Q: The target is a bacterial Pleckstrin homology domain-containing protein, with the sequence: MANLFNGLLGNYSEVSPAELKSQYGMYLMPDEKIEMGFKLIRDSFIITDERIILIDHQGVTGKKTRVASISLESIYEVTMETAGTGFDDSEITIHYIQSPYFKSNNVQVSSYKFEFGKKFNVQPIYVALLTLAHQNHKRLNA

The starting nanobody is: DVQLQASGGGSVQAGGSLRLSCVASQNFSDFLATGWYRQVPGSQRERVALIFLELYFDAGSVEGRFTISRDNAKNSIYLQMNNLKPEDSAVYYCRAAFGRSYWGQGTQVTVSS

Backbone model:
């Protein structure tokens, strides 16, 4: 059971934490550790022990870089969408609370969509993020 | 604060097995990342096994010989190390993290040829 998942996250889009730290380490908070990350077609995202870091290389020259952050504790819902039989051409949308007060009656929410390559199996990542969202619901409603 | 206590290190001949244990002051399911790392003098700590977002990973460098497990009822994680080689000799550390890292004190593993 424990080894069932170690091969699924070694797909061709996954990049080692050491390589990601070499390239993007200037964006980390003190003591923040990169746990995993992926290079997508136009962007990269990095999952740390605190947040998801979204890096988008924009502009004609490629010199404009957009760096965005989604706190793992702010994630409340995750959706997955496939274009066919479930493993090719899939999307994951992360829904998160954007406002600073998570227990407010007047929260702002947002979402971010990740598009994966046709051969990437998104289901393990969907289940992992869904589990996190469920844990966040328990924490916020406790 | 979170306290971690690692144990189970020792000396073993090549081909042998050891099981490391790490007991925490709270449930490991409270953390997003928990795992085992090892370090030899002069090198950085190397991750050898991880539970992250409820997914289980091992390092390619251990060639499938190490298995991490978690027992939430005992506030414990384990590292089962099989078919040990001299290059596995190191100080092994457990870690739990959510926003910050908490580390156990190391436990020495020595594998003689």
């Amino acid at each position: 059971m424990a080894n069932l998942f170690n091969g699924l996250l070694g797909n061709y889009s996954e990049v080692s934490p050491a390589e990601l730290k070499s390239q993007y380490g200037m964006y980390l908070m003190p003591d923040e550790k990169i746990e995993m990350g992926f290079k997508l077609i136009r962007d990269s995202f990095i999952i740390t022990d605190e947040r998801i870091i979204l890096i988008d290389h924009q502009g004609v020259t490629g010199k404009k870089t957009r760096v965005a952050s989604i706190s793992l504790e702010s994630i409340y819902e995750v959706t997955m969408e496939t274009a066919g039989t479930g493993f090719d051409d899939s999307e994951i949308t992360i829904h998160y609370i954007q406002s600073p007060y998570f227990k407010s009656n007047n929260v702002q929410v947002s979402s971010y969509k990740f598009e994966f390559g046709k051969k990437f199996n998104v289901q393990p990542i969907y289940v992992a993020l869904l589990t996190l969202a469920h844990q966040n619901h328990k924490r916020l409603n406790a | 604060d979170v306290q971690l206590q690692a144990s189970g290190g020792g000396s073993v001949q090549a081909g042998g097995s050891l099981r490391l244990s790490c007991v925490a002051s709270q449930n490991f399911s409270d953390f997003l990342a928990t795992g085992w790392y090892r370090q030899v003098p002069g090198s950085q700590r190397e991750r050898v096994a991880l539970i992250f977002l409820e997914l289980y990973f091992d390092a390619g460098s251990v060639e499938g010989r190490f298995t991490i497990s978690r027992d939430n009822a005992k506030n414990s994680i384990y590292l089962q190390m099989n078919n040990l080689k001299p290059e596995d000799s190191a100080v092994y550390y457990c870690r739990a993290a959510f926003g910050r890292s908490y580390w156990g004190q190391g436990t020495q593993v020595t594998v003689s040829s």

A: All structures and binding effects discussed here are predicted by computation, and none is measured.

Q: Numbering sequentially along each chain, what comes of changing the nanobody's phenylalanine 57 to threonine?

A: Predicted binding is improved, and this candidate becomes the current lead. The starting design has no reliable placement on the target. With Thr57 in CDR2 it settles, and the threonine hydrogen-bonds to the backbone of target Asn6 and rests against Leu8. A small polar side chain may suit this loop better than a bulky ring.

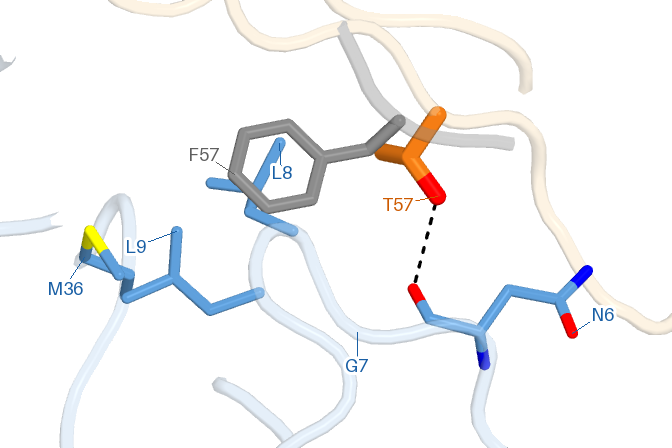
Phenylalanine 57 to threonine near target Asn6, Leu8 and Met36, with the old side chain gray, the new one orange and target residues blue. Only one of the repeated predictions is pictured each time, with dashes for its possible hydrogen bonds; the description keeps to bonds found in a majority of the models.

Q: What about tyrosine 56 to phenylalanine, threonine 57 to serine, alanine 97 to tyrosine and serine 101 to arginine together?

A: Predicted binding is greatly reduced, and the complex becomes uncertain. In the current lead, Thr57 bonds to target Asn6 and Ser101 to target Asp49, while Tyr56 and Ala97 only graze Leu8 and Asp49. Two much larger CDR3 residues might crowd Asp49, but no single replacement can be blamed.

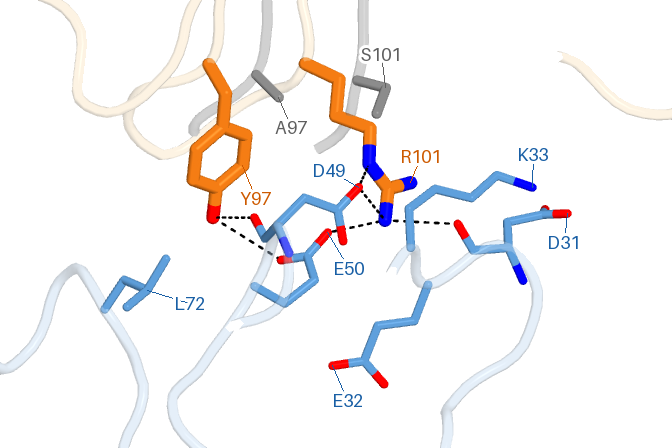
Serine 101 to arginine and alanine 97 to tyrosine, near target Lys33, Asp49 and Glu50.

Q: How does arginine 95 to lysine fare?

A: It leaves predicted binding sharply reduced. Arg95, at the base of CDR3, lies along target Lys33 and forms salt bridges with both Glu35 and Asp49. With lysine, no dependable arrangement emerges. The charge is the same, so arginine's reach and broad guanidinium group probably matter for spanning the two acids.

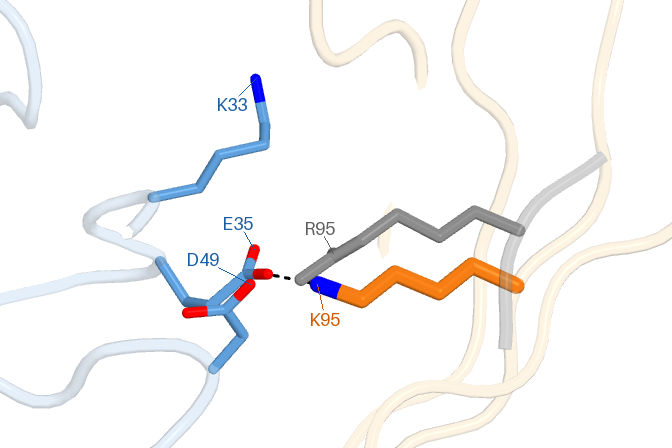
Arginine 95 to lysine beside target Lys33, Glu35 and Asp49.

Q: And phenylalanine 98 to leucine?

A: Predicted binding is heavily reduced. Phe98 in CDR3 sits against Glu73, Leu132 and Arg139, all in target helices, whereas the leucine candidate cannot be placed reliably. Leucine is hydrophobic too, but it lacks the flat face that may let a ring lie across these long side chains.

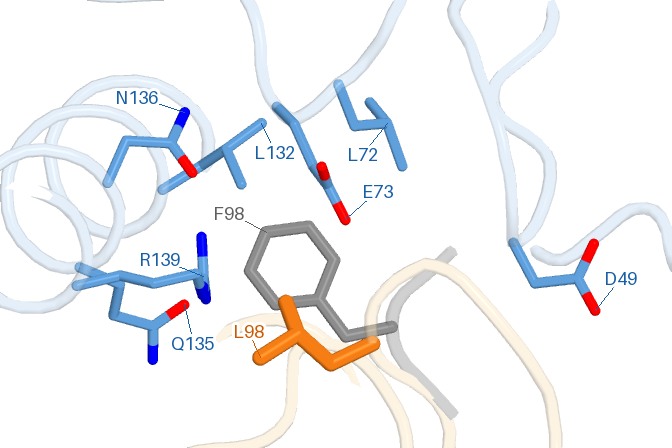
Phenylalanine 98 to leucine, laid onto the earlier design's pose, near target Glu73, Leu132 and Arg139.

Q: What does phenylalanine 98 to methionine do?

A: Predicted binding is reduced, though less severely than with leucine. The ring's contacts again give way to an uncertain complex, which suggests that a flexible hydrophobic chain is no substitute for an aromatic one here.

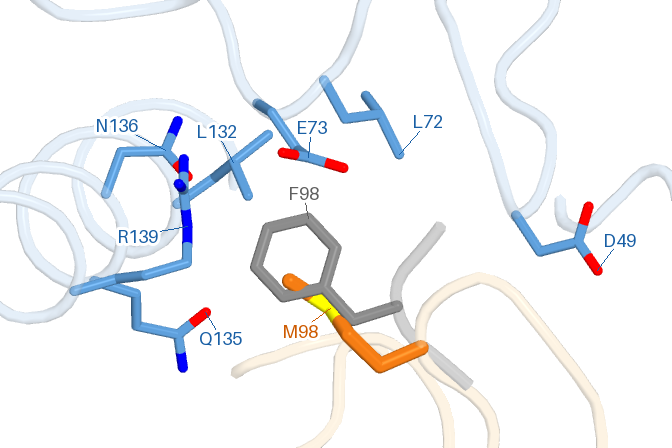
Phenylalanine 98 to methionine near target Glu73, Leu132 and Arg139.

Q: Suppose aspartate 58 to glutamate is paired with serine 101 to proline?

A: The pair leaves predicted binding much reduced, without a settled position on the target. Asp58 only brushes target Asn6, while Ser101 hydrogen-bonds to target Asp49. Proline removes that hydroxyl and constrains the CDR3 backbone, a plausible cost, although its effect cannot be separated from the glutamate's.

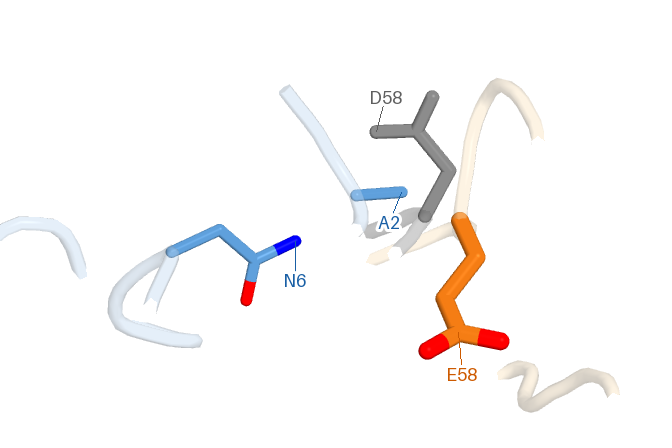
Aspartate 58 to glutamate near target Ala2 and Asn6.

Q: What happens with leucine 32 to valine and aspartate 58 to tyrosine?

A: Predicted binding is greatly improved, and both replacements enter the current lead. In CDR1, Leu32 touches target Leu72, while the shorter Val32 touches both Leu72 and Asp49. Tyr58 gives up the aspartate's faint contact with Asn6 and finds no lasting partner.

Nearby, the binder's Phe52, Leu53 and Glu54 gain contacts with target Thr48, Ile47 and Thr131 respectively, though Ser29 loses a backbone hydrogen bond with target Gln135. The pair may let CDR2 seat more closely, but the credit cannot be divided.

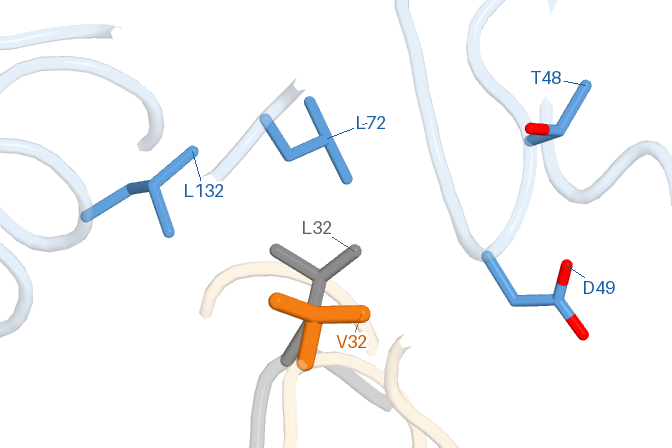
Leucine 32 to valine near target Thr48, Asp49 and Leu72.

Q: Within CDR2, what about leucine 50 to histidine with leucine 53 to isoleucine?

A: Predicted binding is strongly reduced. His50 hydrogen-bonds to target Glu35, which Leu50 hardly reaches, and the binder's Ala33 also meets Glu35. However, residue 53 trades target Ile47 and Leu132 for Ala128 and Thr131, while Phe52 loses Thr48 and Glu54 loses Thr131. The new bond seems to come at the expense of the loop's overall fit.

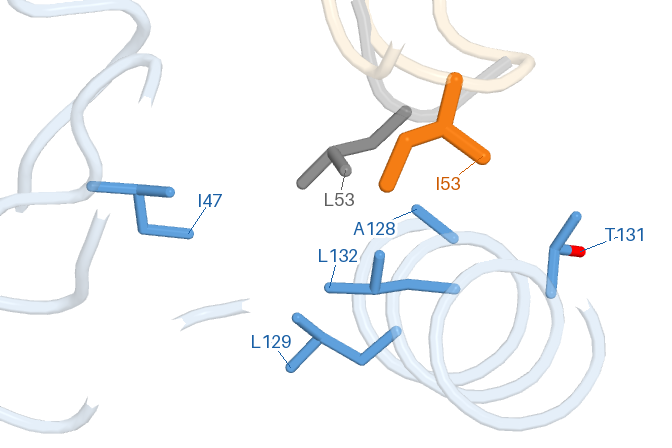
Leucine 53 to isoleucine among target Ile47, Ala128, Thr131 and Leu132.

Q: Take serine 29 to threonine, leucine 55 to arginine, arginine 95 to tyrosine and phenylalanine 98 to leucine. What results?

A: Predicted binding is far reduced, and the nanobody's placement is unclear. Ser29 has only a glancing contact with target Gln135, but the Arg95 salt bridges and the Phe98 ring are both removed. Arginine at 55 also brings charge to where leucine nestles among target Leu8, Leu9, Met36 and Ala128. Any of those three could contribute.

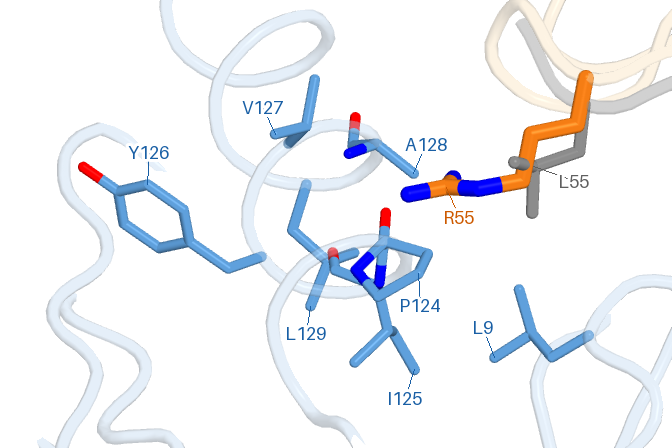
Leucine 55 to arginine, laid onto the earlier design's pose, near target Leu9, Pro124 and Ala128.

Q: What is the effect of phenylalanine 52 to leucine alone?

A: Predicted binding is markedly reduced. Phe52 covers target Leu8, Glu35, Met36, Ile47 and Thr48. Leucine keeps the middle three but no longer reaches Leu8 or Thr48. The binder's Leu55 picks up target Pro124, yet with these neighbours the smaller side chain appears to leave the patch underfilled.

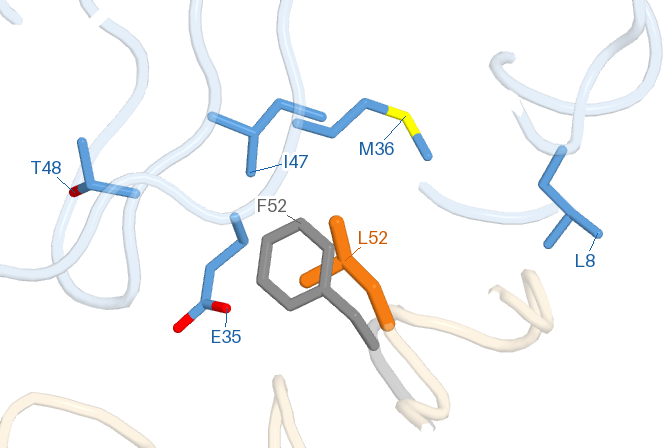
Phenylalanine 52 to leucine among target Leu8, Glu35, Met36, Ile47 and Thr48.

Q: And phenylalanine 52 to leucine along with valine 32 to leucine, threonine 34 to valine and glutamate 54 to alanine?

A: Here predicted binding is greatly reduced, and no trustworthy complex forms. The candidate alters three contacting residues: Val32 at target Asp49 and Leu72, Phe52 at the patch around Ile47, and Glu54 at Thr131. Thr34 has no regular target partner. Leu52 is costly alone on this lead, so the others' shares are unclear.

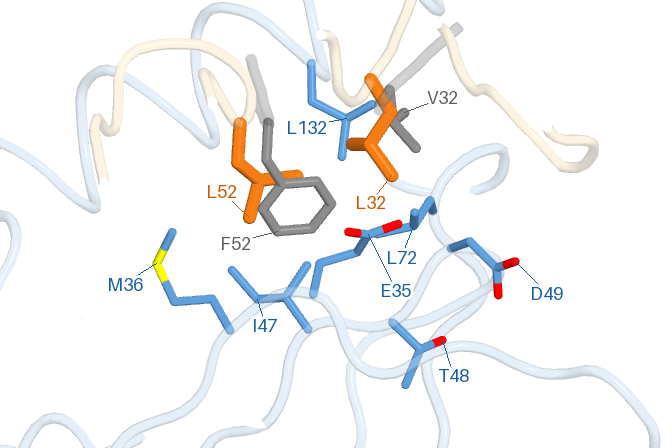
Phenylalanine 52 to leucine and valine 32 to leucine, near target Met36, Ile47, Asp49 and Leu72.

Q: What about combining leucine 50 to histidine, phenylalanine 52 to leucine, leucine 53 to isoleucine and glutamate 54 to threonine?

A: Predicted binding is improved, and all four carry into the current lead. His50 turns a marginal contact with target Glu35 into a hydrogen bond, and Leu52 holds Glu35, Met36 and Ile47. Ile53 leaves Ile47 to lie along the target helix at Ala128, Thr131 and Leu132, and Thr54 retains Thr131. The binder's Ala33 gains Glu35, while Leu55 exchanges Leu9 for Pro124.

Three of these replacements appear in earlier candidates that fare badly. Compared with the His50 and Ile53 pair, this set preserves Leu132 contact at 53 and Thr131 contact at 54. Smaller residues at 52 and 54 may give the loop room to fit, though no one replacement can claim the gain.

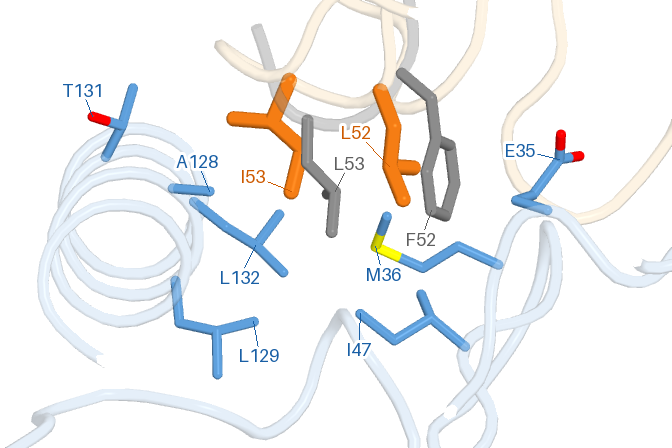
Phenylalanine 52 to leucine and leucine 53 to isoleucine, near target Met36, Ile47, Ala128, Thr131 and Leu132.

Q: How do valine 32 to isoleucine, isoleucine 53 to leucine, leucine 55 to proline and glycine 99 to asparagine fare together?

A: Predicted binding is steeply reduced, with no clear docking position. All four sites touch the target in the current lead, including Leu55 at Met36, Pro124 and Ala128, and Gly99 through a hydrogen bond between its backbone and that of Asp49. Adding a proline and removing a glycine could distort both loops, but the cause is not isolated.

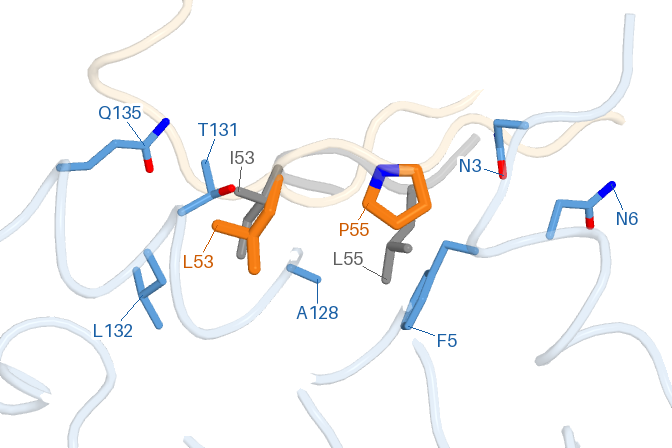
Leucine 55 to proline and isoleucine 53 to leucine, with target Phe5, Asn6, Ala128 and Leu132.

Q: What does threonine 57 to serine do by itself?

A: Predicted binding is essentially unchanged, and the current lead keeps threonine. By this stage Thr57 has no persistent target contact. Serine touches target Leu8 without evident benefit, so either small polar residue seems acceptable.

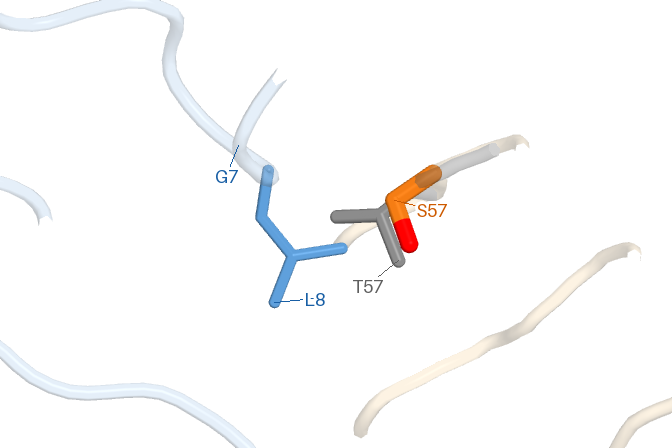
Threonine 57 to serine beside target Gly7 and Leu8.

Q: And alanine 33 to tyrosine with tyrosine 56 to valine?

A: Predicted binding is substantially reduced. Tyr33 touches target Glu35 as alanine does, but the binder's His50 loses both its hydrogen bond and its packing there. Val56 just skims target Leu8, where Tyr56 has no consistent contact. The large ring at 33 may displace His50, although the valine could also play a part.

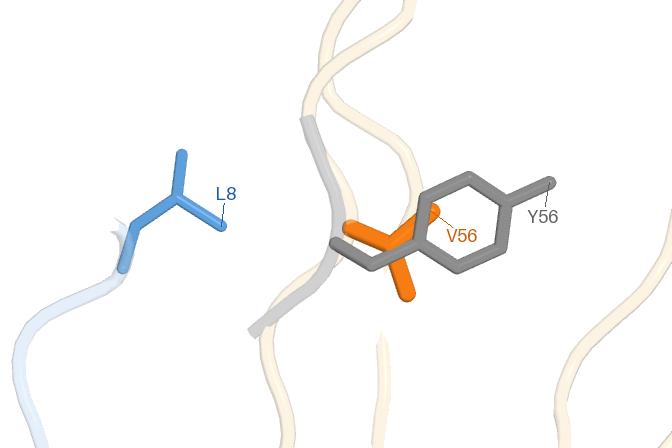
Tyrosine 56 to valine near target Leu8.

Q: What follows from isoleucine 53 to leucine, leucine 55 to isoleucine, tyrosine 56 to phenylalanine and phenylalanine 98 to tryptophan?

A: Predicted binding is about unchanged, so the current lead stands. Trp98 keeps target Leu72, Glu73 and Arg139 and adds Leu132. Ile55 adds Ile125, and Thr54 gains a hydrogen bond to the backbone of target Ala128. Against that, Leu53 loses Thr131 and Arg95 loses its salt bridge to Asp49. Residue 56 stays clear of the target. These swaps preserve each side chain's character, and the gains and losses may cancel.

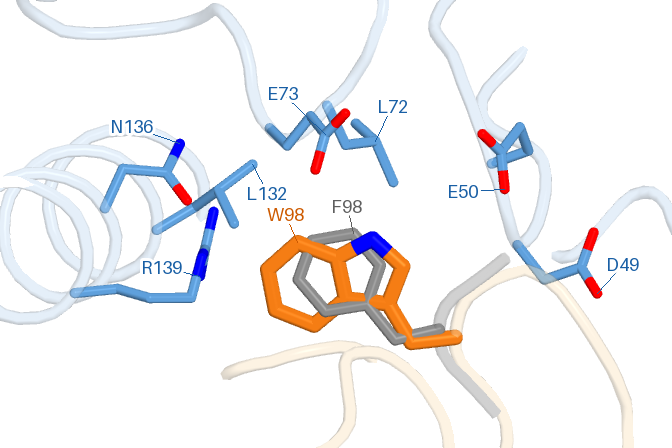
Phenylalanine 98 to tryptophan among target Leu72, Glu73, Leu132 and Arg139.

Q: What about arginine 95 to glutamate?

A: Predicted binding is reduced. Glu95 forms a salt bridge with target Lys33, and the binder's Tyr37 hydrogen-bonds to that lysine too. But arginine's bridges to Glu35 and Asp49 are gone, and a negative charge now sits close to Glu35. Pairing with both acids appears more valuable than pairing with the lysine.

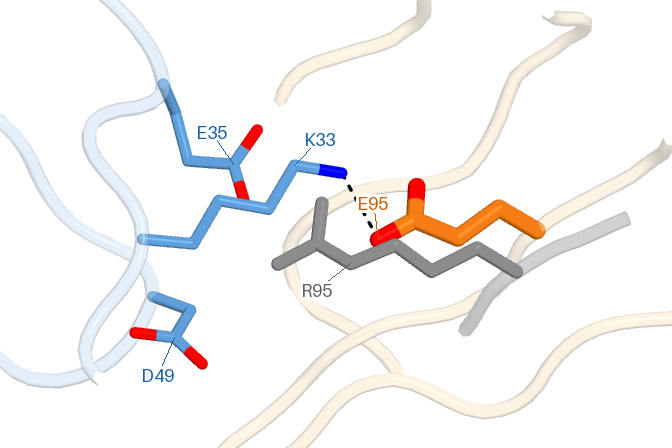
Arginine 95 to glutamate beside target Lys33, Glu35 and Asp49.

Q: And phenylalanine 98 to isoleucine?

A: With isoleucine, predicted binding is reduced. The ring's contacts with target Leu72, Glu73 and Arg139 give way to a faint touch on Asp49. The nanobody shifts, and its Val32 loses contact with Asp49. As with leucine and methionine, an aliphatic chain seems unable to anchor this site.

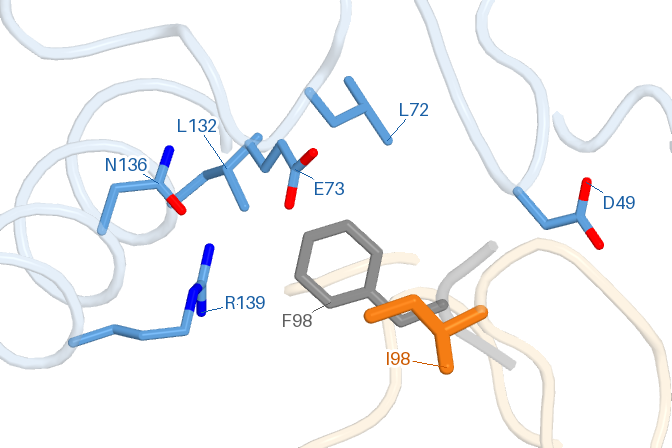
Phenylalanine 98 to isoleucine near target Asp49, Leu72, Glu73 and Arg139.

Q: Which design is best overall?

A: The one carrying Val32, His50, Leu52, Ile53, Thr54, Thr57 and Tyr58. Its predicted binding is greatly improved over the start, and its interface is modelled with confidence. Its sequence is: DVQLQASGGGSVQAGGSLRLSCVASQNFSDFVATGWYRQVPGSQRERVAHILITLYTYAGSVEGRFTISRDNAKNSIYLQMNNLKPEDSAVYYCRAAFGRSYWGQGTQVTVSS

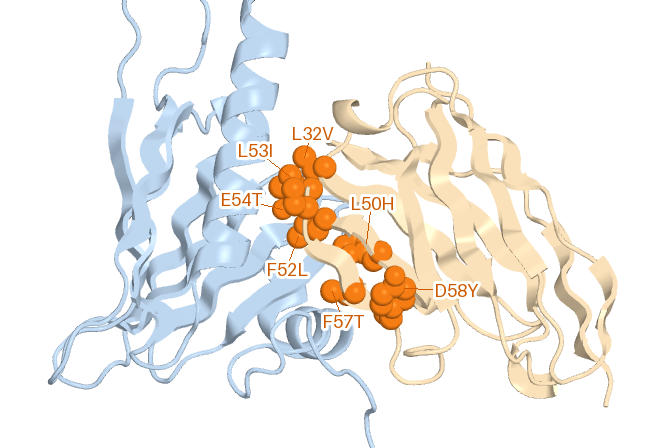
The final complex, with the target pale blue, the binder pale orange and side chains that differ from the start as orange spheres.

Q: What does this target want from a binder?

A: The predictions favor polar partners for the target's Glu35 and Asp49. The binder's Arg95 bridges both, His50 and framework Arg47 engage Glu35, and Gly99 bonds to the Asp49 backbone. Framework Glu63 adds a hydrogen bond to target Asn6.

Around that centre they favor closely fitted hydrophobic groups: an aromatic ring at 98 against target Leu72, Glu73 and Arg139, a compact valine at 32 beside Asp49 and Leu72, and aliphatic residues at 52, 53 and 55 over Met36, Ile47 and the helix from Pro124 to Leu132. Leu52 is favored only in company with His50, Ile53 and Thr54, so that stretch is best treated as a unit. Position 57 accepts threonine or serine.

They disfavor lysine or glutamate at 95 and aliphatic side chains at 98. Less certainly, since these come only in combinations, they argue against bulk at 33, arginine or proline at 55, and loss of the glycine at 99.